Fitting a nanobody to the helix and strands of a TusA-related sulfurtransferase

The surface this nanobody covers is a helix and its neighbouring strands and loops on a TusA-related sulfurtransferase from Anaerobranca. Nothing here is measured: the structures come from a model, and every effect on binding is predicted by assessing those structures.

Target sequence: MKEHFFNCGTETSLDLKRLRKQLKEMEVNDRIVIRLEGADAQQSEGIVEELERQGFDFQPHGGHEREYYYTAIKTR

Starting nanobody: DVQLQASGGGSVQAGGSLRLSCVASQNVSSLNMVGWYRQVPGSQRERVALIIFGDINYAGSVEGRFTISRDNAKNSIYLQMNNLKPEDSAVYYCRAVRGKSYWGQGTQVTVSS

Residues are numbered sequentially along each chain, without an antibody numbering scheme. At the start, the binder's framework residues Tyr37 and Arg47 meet Glu45 on the target's helix. Its three variable loops lie nearby: CDR1 at target Val48 and Pro60, CDR2 around Ala41 and Tyr68, and CDR3 at Glu52 and Phe58. Each step alters the current lead, the best design so far, and is compared with it.

Step 1. Q: The binder's Ile52, in CDR2, only grazes target Ala39, Ser44 and Tyr70. What does I52L do? A: By the model, the variant is far more likely to bind, and it becomes the current lead. Leu52 rests against target Ala39, Ala41 and Ser44. Leucine is the same size as isoleucine but branches farther from the backbone, which probably suits these small residues at the start of the helix.

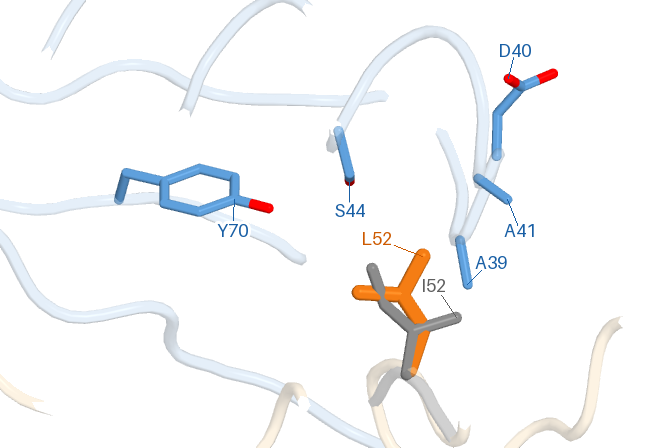
I52L, with the old side chain in gray, the new one in orange, and target Ala39, Asp40, Ala41, Ser44 and Tyr70 in blue. Throughout, dashed lines are the polar contacts of just the one model drawn; the text follows the consensus of the predictions, so the two can differ.

Step 2. Q: Phe53 in CDR2 lies against target Leu36, Ala39, Pro60, His61, Gly62, Tyr68 and Tyr70. How does F53I fare? A: Predicted binding becomes far less likely, so Phe53 stays. Ile53 reaches only His61, Gly62 and Tyr68, and the binder's Leu52 loses target Ala41. A smaller, branched hydrophobe apparently cannot span the patch that the flat ring covers.

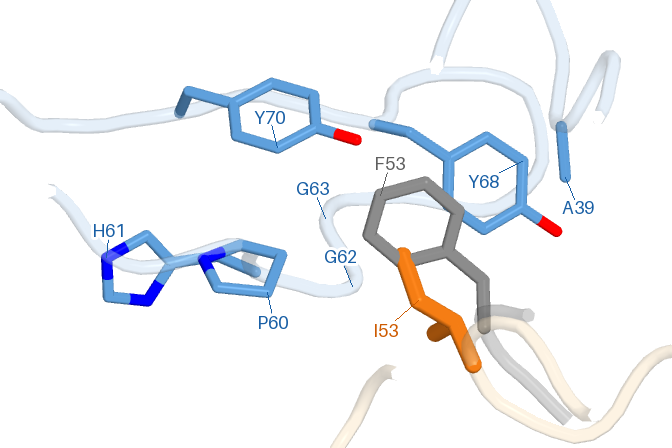
F53I among target Ala39, Pro60, His61, Gly62, Tyr68 and Tyr70.

Step 3. Q: Arg98 in CDR3 brushes target Phe58 and Gln59. What follows from R98T? A: The model finds this design more likely to bind, and it takes over as the current lead. Thr98 hydrogen-bonds to Gln59, while binder Met33 gains contact with target Ser44, and binder Leu50 with target Ala41. A hydroxyl near the backbone seems better placed for this strand than arginine's distant charged tip.

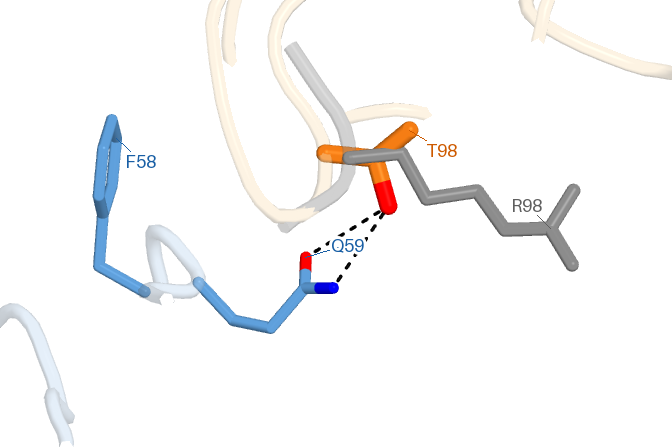
R98T beside target Phe58 and Gln59.

Step 4. Q: Met33 in CDR1 leans on the target's helix at Ser44, Glu45 and Val48. What happens with M33H? A: The variant is less likely to bind, by the model, and is set aside. His33 touches Ser44 and Pro60 and hydrogen-bonds to target Tyr70, but leaves Glu45 and Val48. Binder Leu52 and Phe53 also lose target Ala41 and Leu36, respectively. The new polar bond probably fails to repay the lost nonpolar contact.

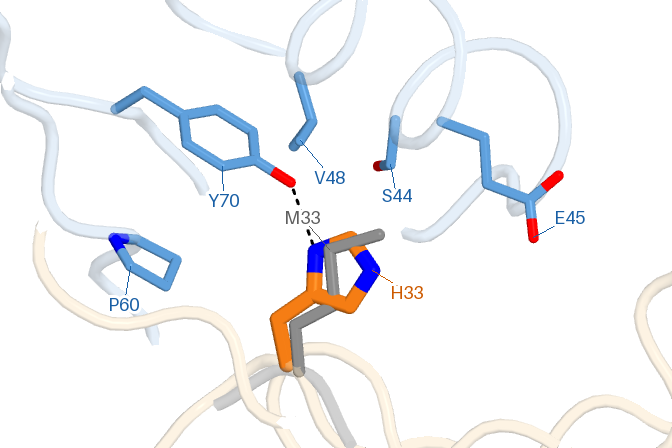
M33H with target Ser44, Glu45, Val48, Pro60 and Tyr70.

Step 5. Q: In CDR2, Leu52 sits on target Ala39, Ala41 and Ser44, while Asp55 skims Ala39. What do L52M and D55G do together? A: They make binding less likely in the model, and neither is kept. Met52 retains leucine's partners and adds target Asp40, but Gly55 has no lasting contact and binder Leu50 loses Ala41. Added flexibility may be costly, though the result cannot be assigned to either substitution alone.

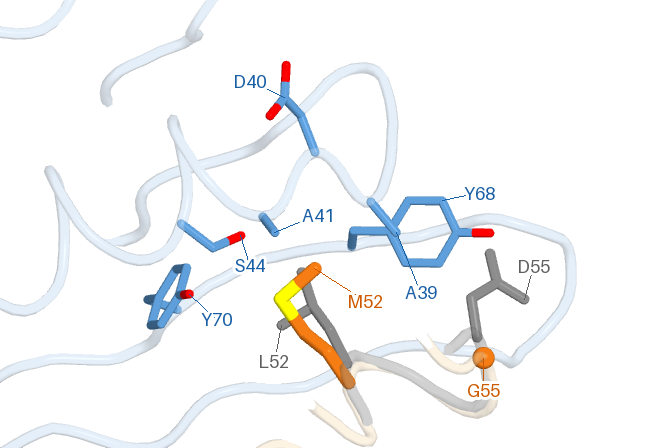
L52M and D55G near target Ala39, Asp40, Ala41 and Ser44.

Step 6. Q: The backbone of Gly99, in CDR3, hydrogen-bonds to that of target Phe58. What is the effect of G99D? A: The model rates the variant far less likely to bind, and the current lead stands. No reliable binding arrangement emerges, so the new contacts are unknown. A side chain may crowd the close approach of the backbones, and a negative charge could be unwelcome near target Asp57.

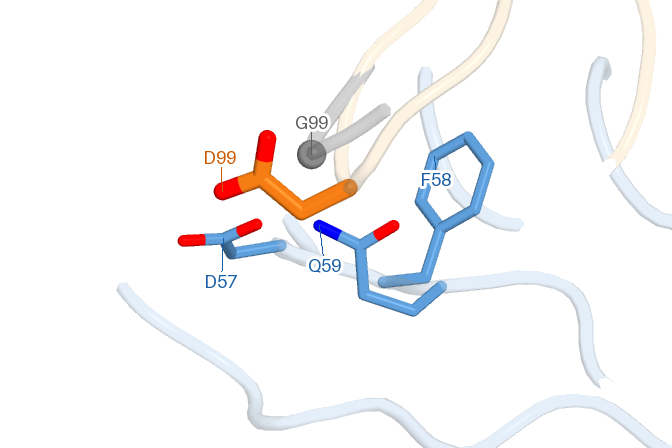
G99D laid onto the earlier design's pose, beside target Asp57, Phe58 and Gln59.

Step 7. Q: What does L52R do where the binder's Leu52 meets target Ala39, Ala41 and Ser44? A: Binding is predicted to be far less likely, and leucine remains. Arg52 touches target Ala41, Ser44 and Tyr68 and hydrogen-bonds to Ser44. Elsewhere, binder Asp55 hydrogen-bonds to Tyr68 and binder Arg95 forms a salt bridge with target Glu52. In CDR1, however, Asn32 loses its hold on target Pro60, and Met33 trades Ser44 for Pro60. Accommodating the long, charged side chain appears to unsettle the wider interface.

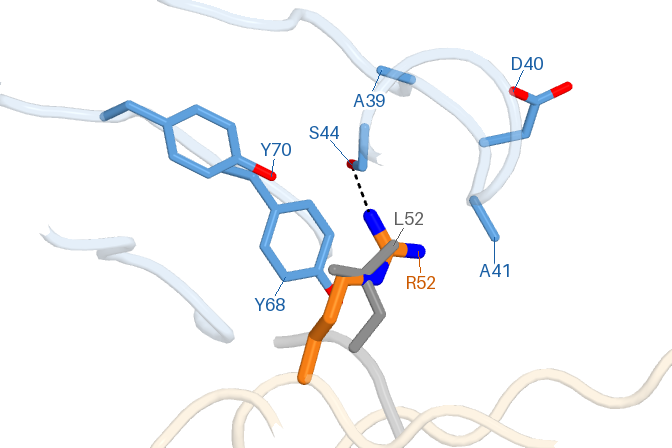
L52R with target Ala39, Ala41, Ser44 and Tyr68.

Step 8. Q: CDR2 residues Leu52 and Asn57 both contact target Ala41, with Leu52 also on Ala39 and Ser44. How do L52Y and N57V fare? A: This pair is far less likely to bind, by the model, and is dropped. The binder cannot be placed with confidence. Tyrosine may be too bulky for the spot leucine fills, but the valine could also contribute.

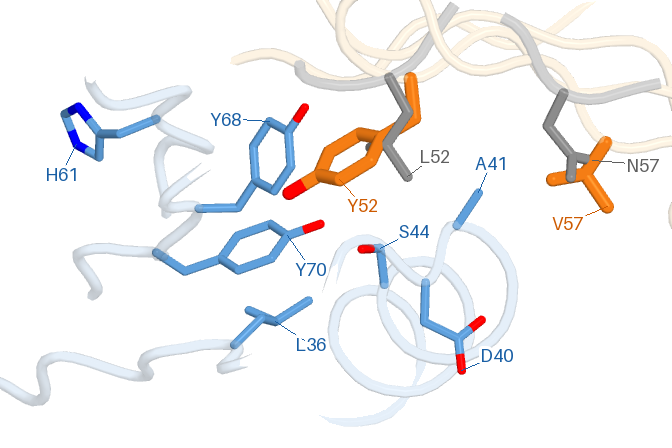
L52Y and N57V near target Asp40, Ala41, Ser44, Tyr68 and Tyr70.

Step 9. Q: Arg95 in CDR3 makes only glancing contact with target Glu45, Val48 and Glu52. What comes of R95Y? A: The modelled likelihood of binding falls sharply, so Arg95 stays. Tyr95 just grazes Val48, and binder Met33 loses Glu45. These small changes do not explain so large a drop. One possibility is that arginine's positive charge complements the nearby glutamates even without close contact.

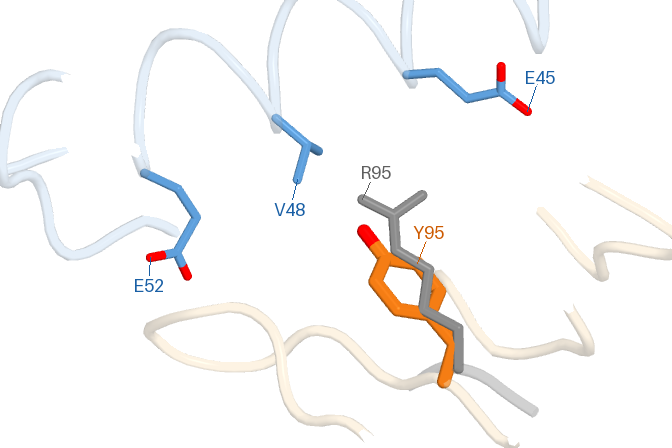
R95Y facing target Glu45, Val48 and Glu52.

Step 10. Q: Binder Phe53 covers the patch around target Pro60, Tyr68 and Tyr70, and Ser101 in CDR3 hydrogen-bonds to target Glu52. What do F53R and S101G do? A: The model makes this design far less likely to bind, leaving the current lead unchanged. It gives no dependable picture of the complex. Putting a charge on a largely nonpolar patch and removing serine's hydroxyl could each hurt, and this step cannot separate them.

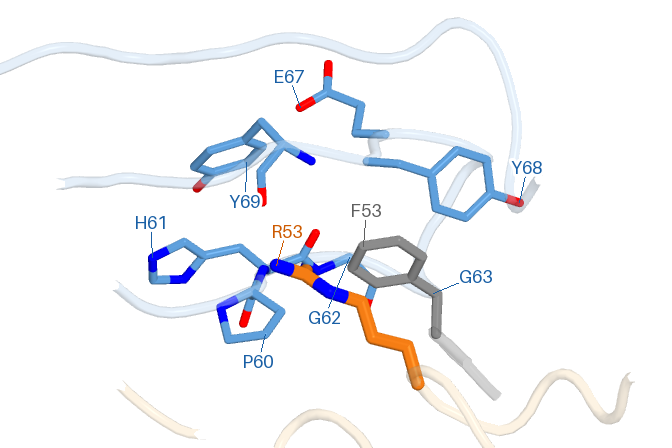
F53R laid onto the earlier design's pose, near target Pro60, His61, Gly62 and Tyr68.

Step 11. Q: Asn32 in CDR1 touches target Pro60 and hydrogen-bonds to its backbone, while binder Thr98 hydrogen-bonds to target Gln59. What about N32E with T98V? A: Binding is less likely, by the model, and both substitutions are discarded. Glu32 contacts Pro60 and His61 without the backbone bond, and Val98 merely brushes Phe58 and Gln59. Each swap removes a side-chain hydrogen-bond donor, so either might account for the decline.

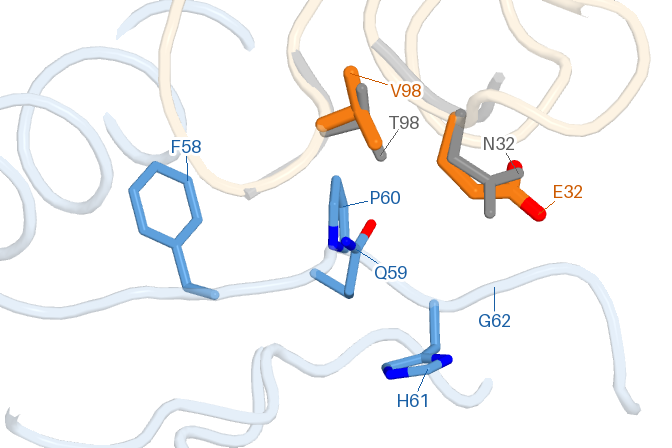
N32E and T98V along target Phe58, Gln59, Pro60 and His61.

Step 12. Q: The binder's Ser101 hydrogen-bonds to target Glu52 through both backbone and side chain. How does S101Y turn out? A: The variant is predicted to be far less likely to bind, and serine is retained. Tyr101 lies against target Val48 and Glu52 without those bonds, and binder Thr98 loses its bond to Gln59. Tyrosine's hydroxyl probably sits too far out to replace serine's, and its ring may displace CDR3.

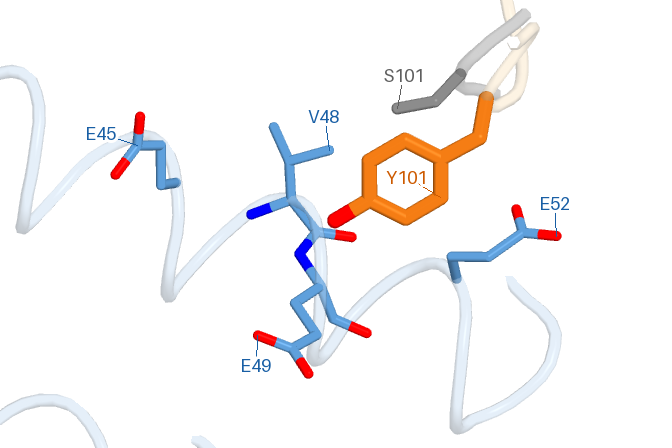
S101Y beside target Glu45, Val48, Glu49 and Glu52.

Step 13. Q: In CDR1, Asn32 touches target Pro60 and bonds to its backbone, and Met33 rests on target Ser44, Glu45 and Val48. What do N32W and M33F do? A: Together they give a design more likely to bind, by the model, which becomes the current lead. Trp32 lies along Pro60, His61 and Gly62, and Phe33 meets Ser44 and Val48. Broad ring surfaces may outweigh the lost hydrogen bond, although neither substitution can be credited separately.

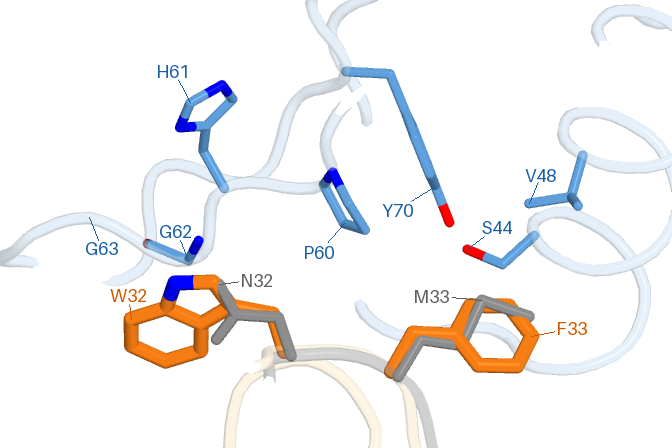
N32W and M33F with target Ser44, Val48, Pro60, His61 and Gly62.

Step 14. Q: Binder Phe53 now contacts target Leu36, Ala39, Pro60, His61, Tyr68 and Tyr70. What does F53I do alongside the new CDR1? A: It leaves the design far less likely to bind in the model, and Phe53 is kept. No trustworthy placement is found. As in step 2, isoleucine seems unable to stand in for the ring, even with Trp32 and Phe33 present.

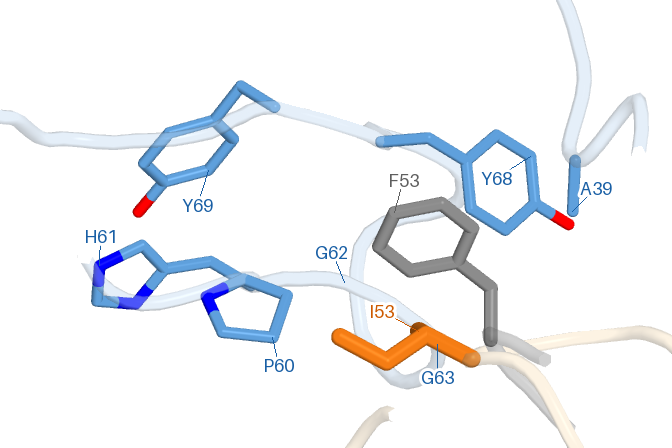
F53I near target Ala39, Pro60, His61, Tyr68 and Tyr69.

Step 15. Q: Binder Gly99 pairs backbone to backbone with target Phe58. What follows from G99R? A: The model judges binding less likely, so glycine stays. Arg99 skims target Phe56, Asp57, Phe58 and Gln59 without the backbone bond, and binder Val97 shifts from target Pro60 to Val48. Since both an acidic and a basic residue fare worse here, the likely common problem is having a sizeable side chain at all.

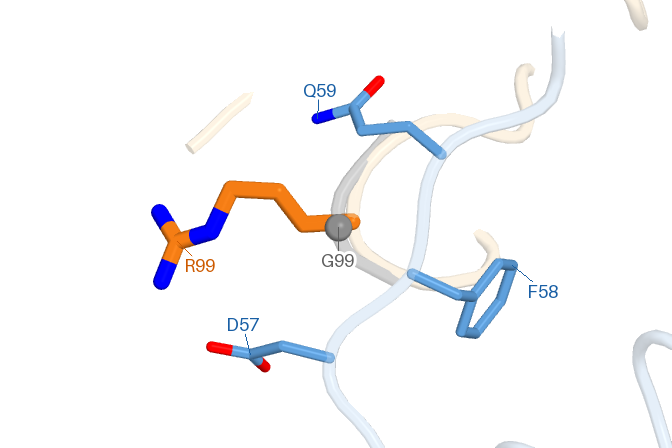
G99R beside target Asp57, Phe58 and Gln59.

Step 16. Q: Leu50 in CDR2 touches target Ala41. What is the effect of L50I? A: The variant is about as likely to bind as the current lead, by the model, and is not adopted. Ile50 still touches Ala41, although binder Leu52 no longer does. This position seems tolerant of the change in branching that matters so much at position 52.

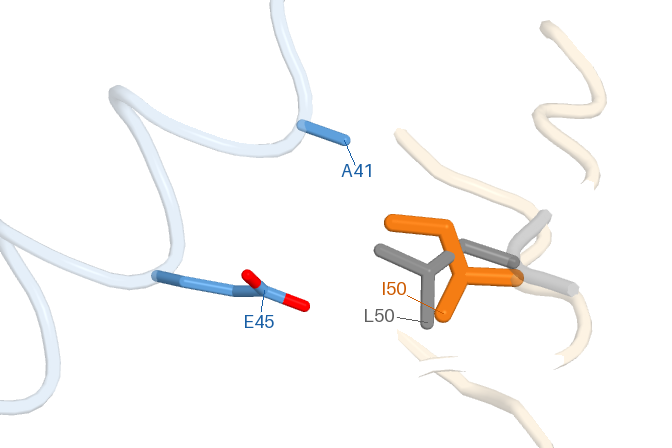
L50I next to target Ala41 and Glu45.

Step 17. Q: Binder Trp32 lies along target Pro60, His61 and Gly62, and binder Phe53 spans the patch that includes Leu36, Tyr68 and Tyr70. How do W32L and F53K fare? A: Predicted binding is far less likely, and the current lead holds. Leu32 keeps Pro60 and His61. Lys53 touches Gly62 and Tyr68 and hydrogen-bonds to the backbones of target Gly63, Glu65 and Glu67, while binder Val97 moves from Pro60 to Val48. Losing the ring at 53 is a plausible cause, given steps 2 and 14, but W32L may share the blame.

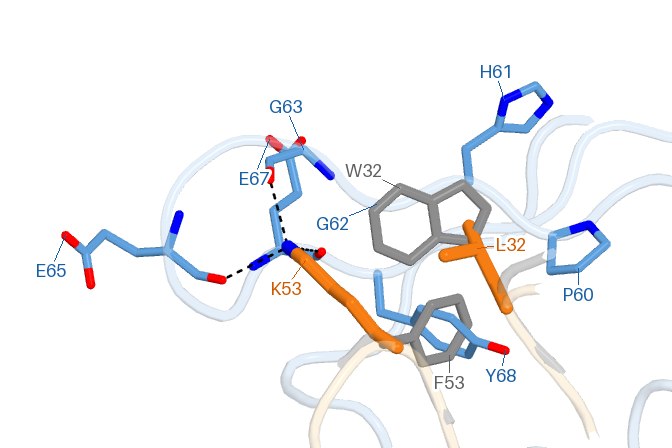
W32L and F53K with target Pro60, His61, Gly62, Gly63, Glu65, Glu67 and Tyr68.

The best design overall comes from step 13 and carries N32W, M33F, I52L and R98T. By the model, it is far more likely to bind than the starting nanobody, and its interface is predicted with confidence.

Final nanobody: DVQLQASGGGSVQAGGSLRLSCVASQNVSSLWFVGWYRQVPGSQRERVALILFGDINYAGSVEGRFTISRDNAKNSIYLQMNNLKPEDSAVYYCRAVTGKSYWGQGTQVTVSS

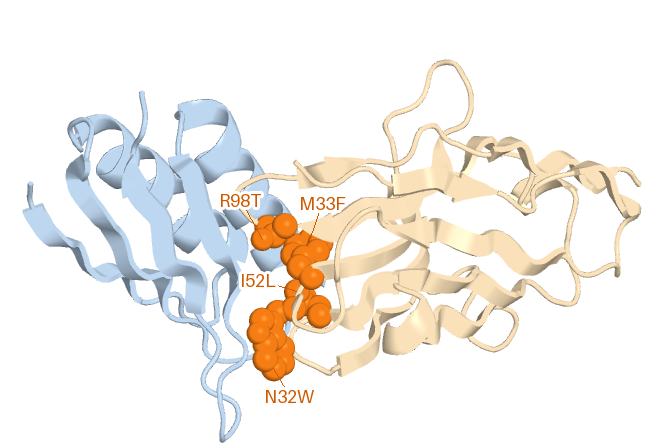
The whole final complex, with the target in pale blue, the binder in pale orange, and the side chains that differ from the start as orange spheres.

Against this target, the predictions favor a closely fitted nonpolar centre. Binder position 53 does best with phenylalanine, reaching target Leu36, Pro60, Tyr68 and Tyr70. Position 52 prefers leucine against target Ala39, Ala41 and Ser44, while position 50 accepts leucine or isoleucine. In CDR1, Trp32 and Phe33 are favored as a pair, covering strand and helix.

Around that centre, the predictions favor small CDR3 residues that hydrogen-bond at short range: Thr98 to target Gln59, Gly99 to the backbone of target Phe58, and Ser101 to target Glu52. They also favor keeping binder Arg95 near the helix's glutamates. Framework Tyr37 and Arg47 hold target Glu45 by a hydrogen bond and a salt bridge, though no step tests them.

The changes to avoid, by the model, are removing the ring at binder position 53, placing a large or charged residue at 52, putting histidine at 33, and adding bulk at 99 or 101. New polar contacts are not expected to help when they come at the expense of the nonpolar fit.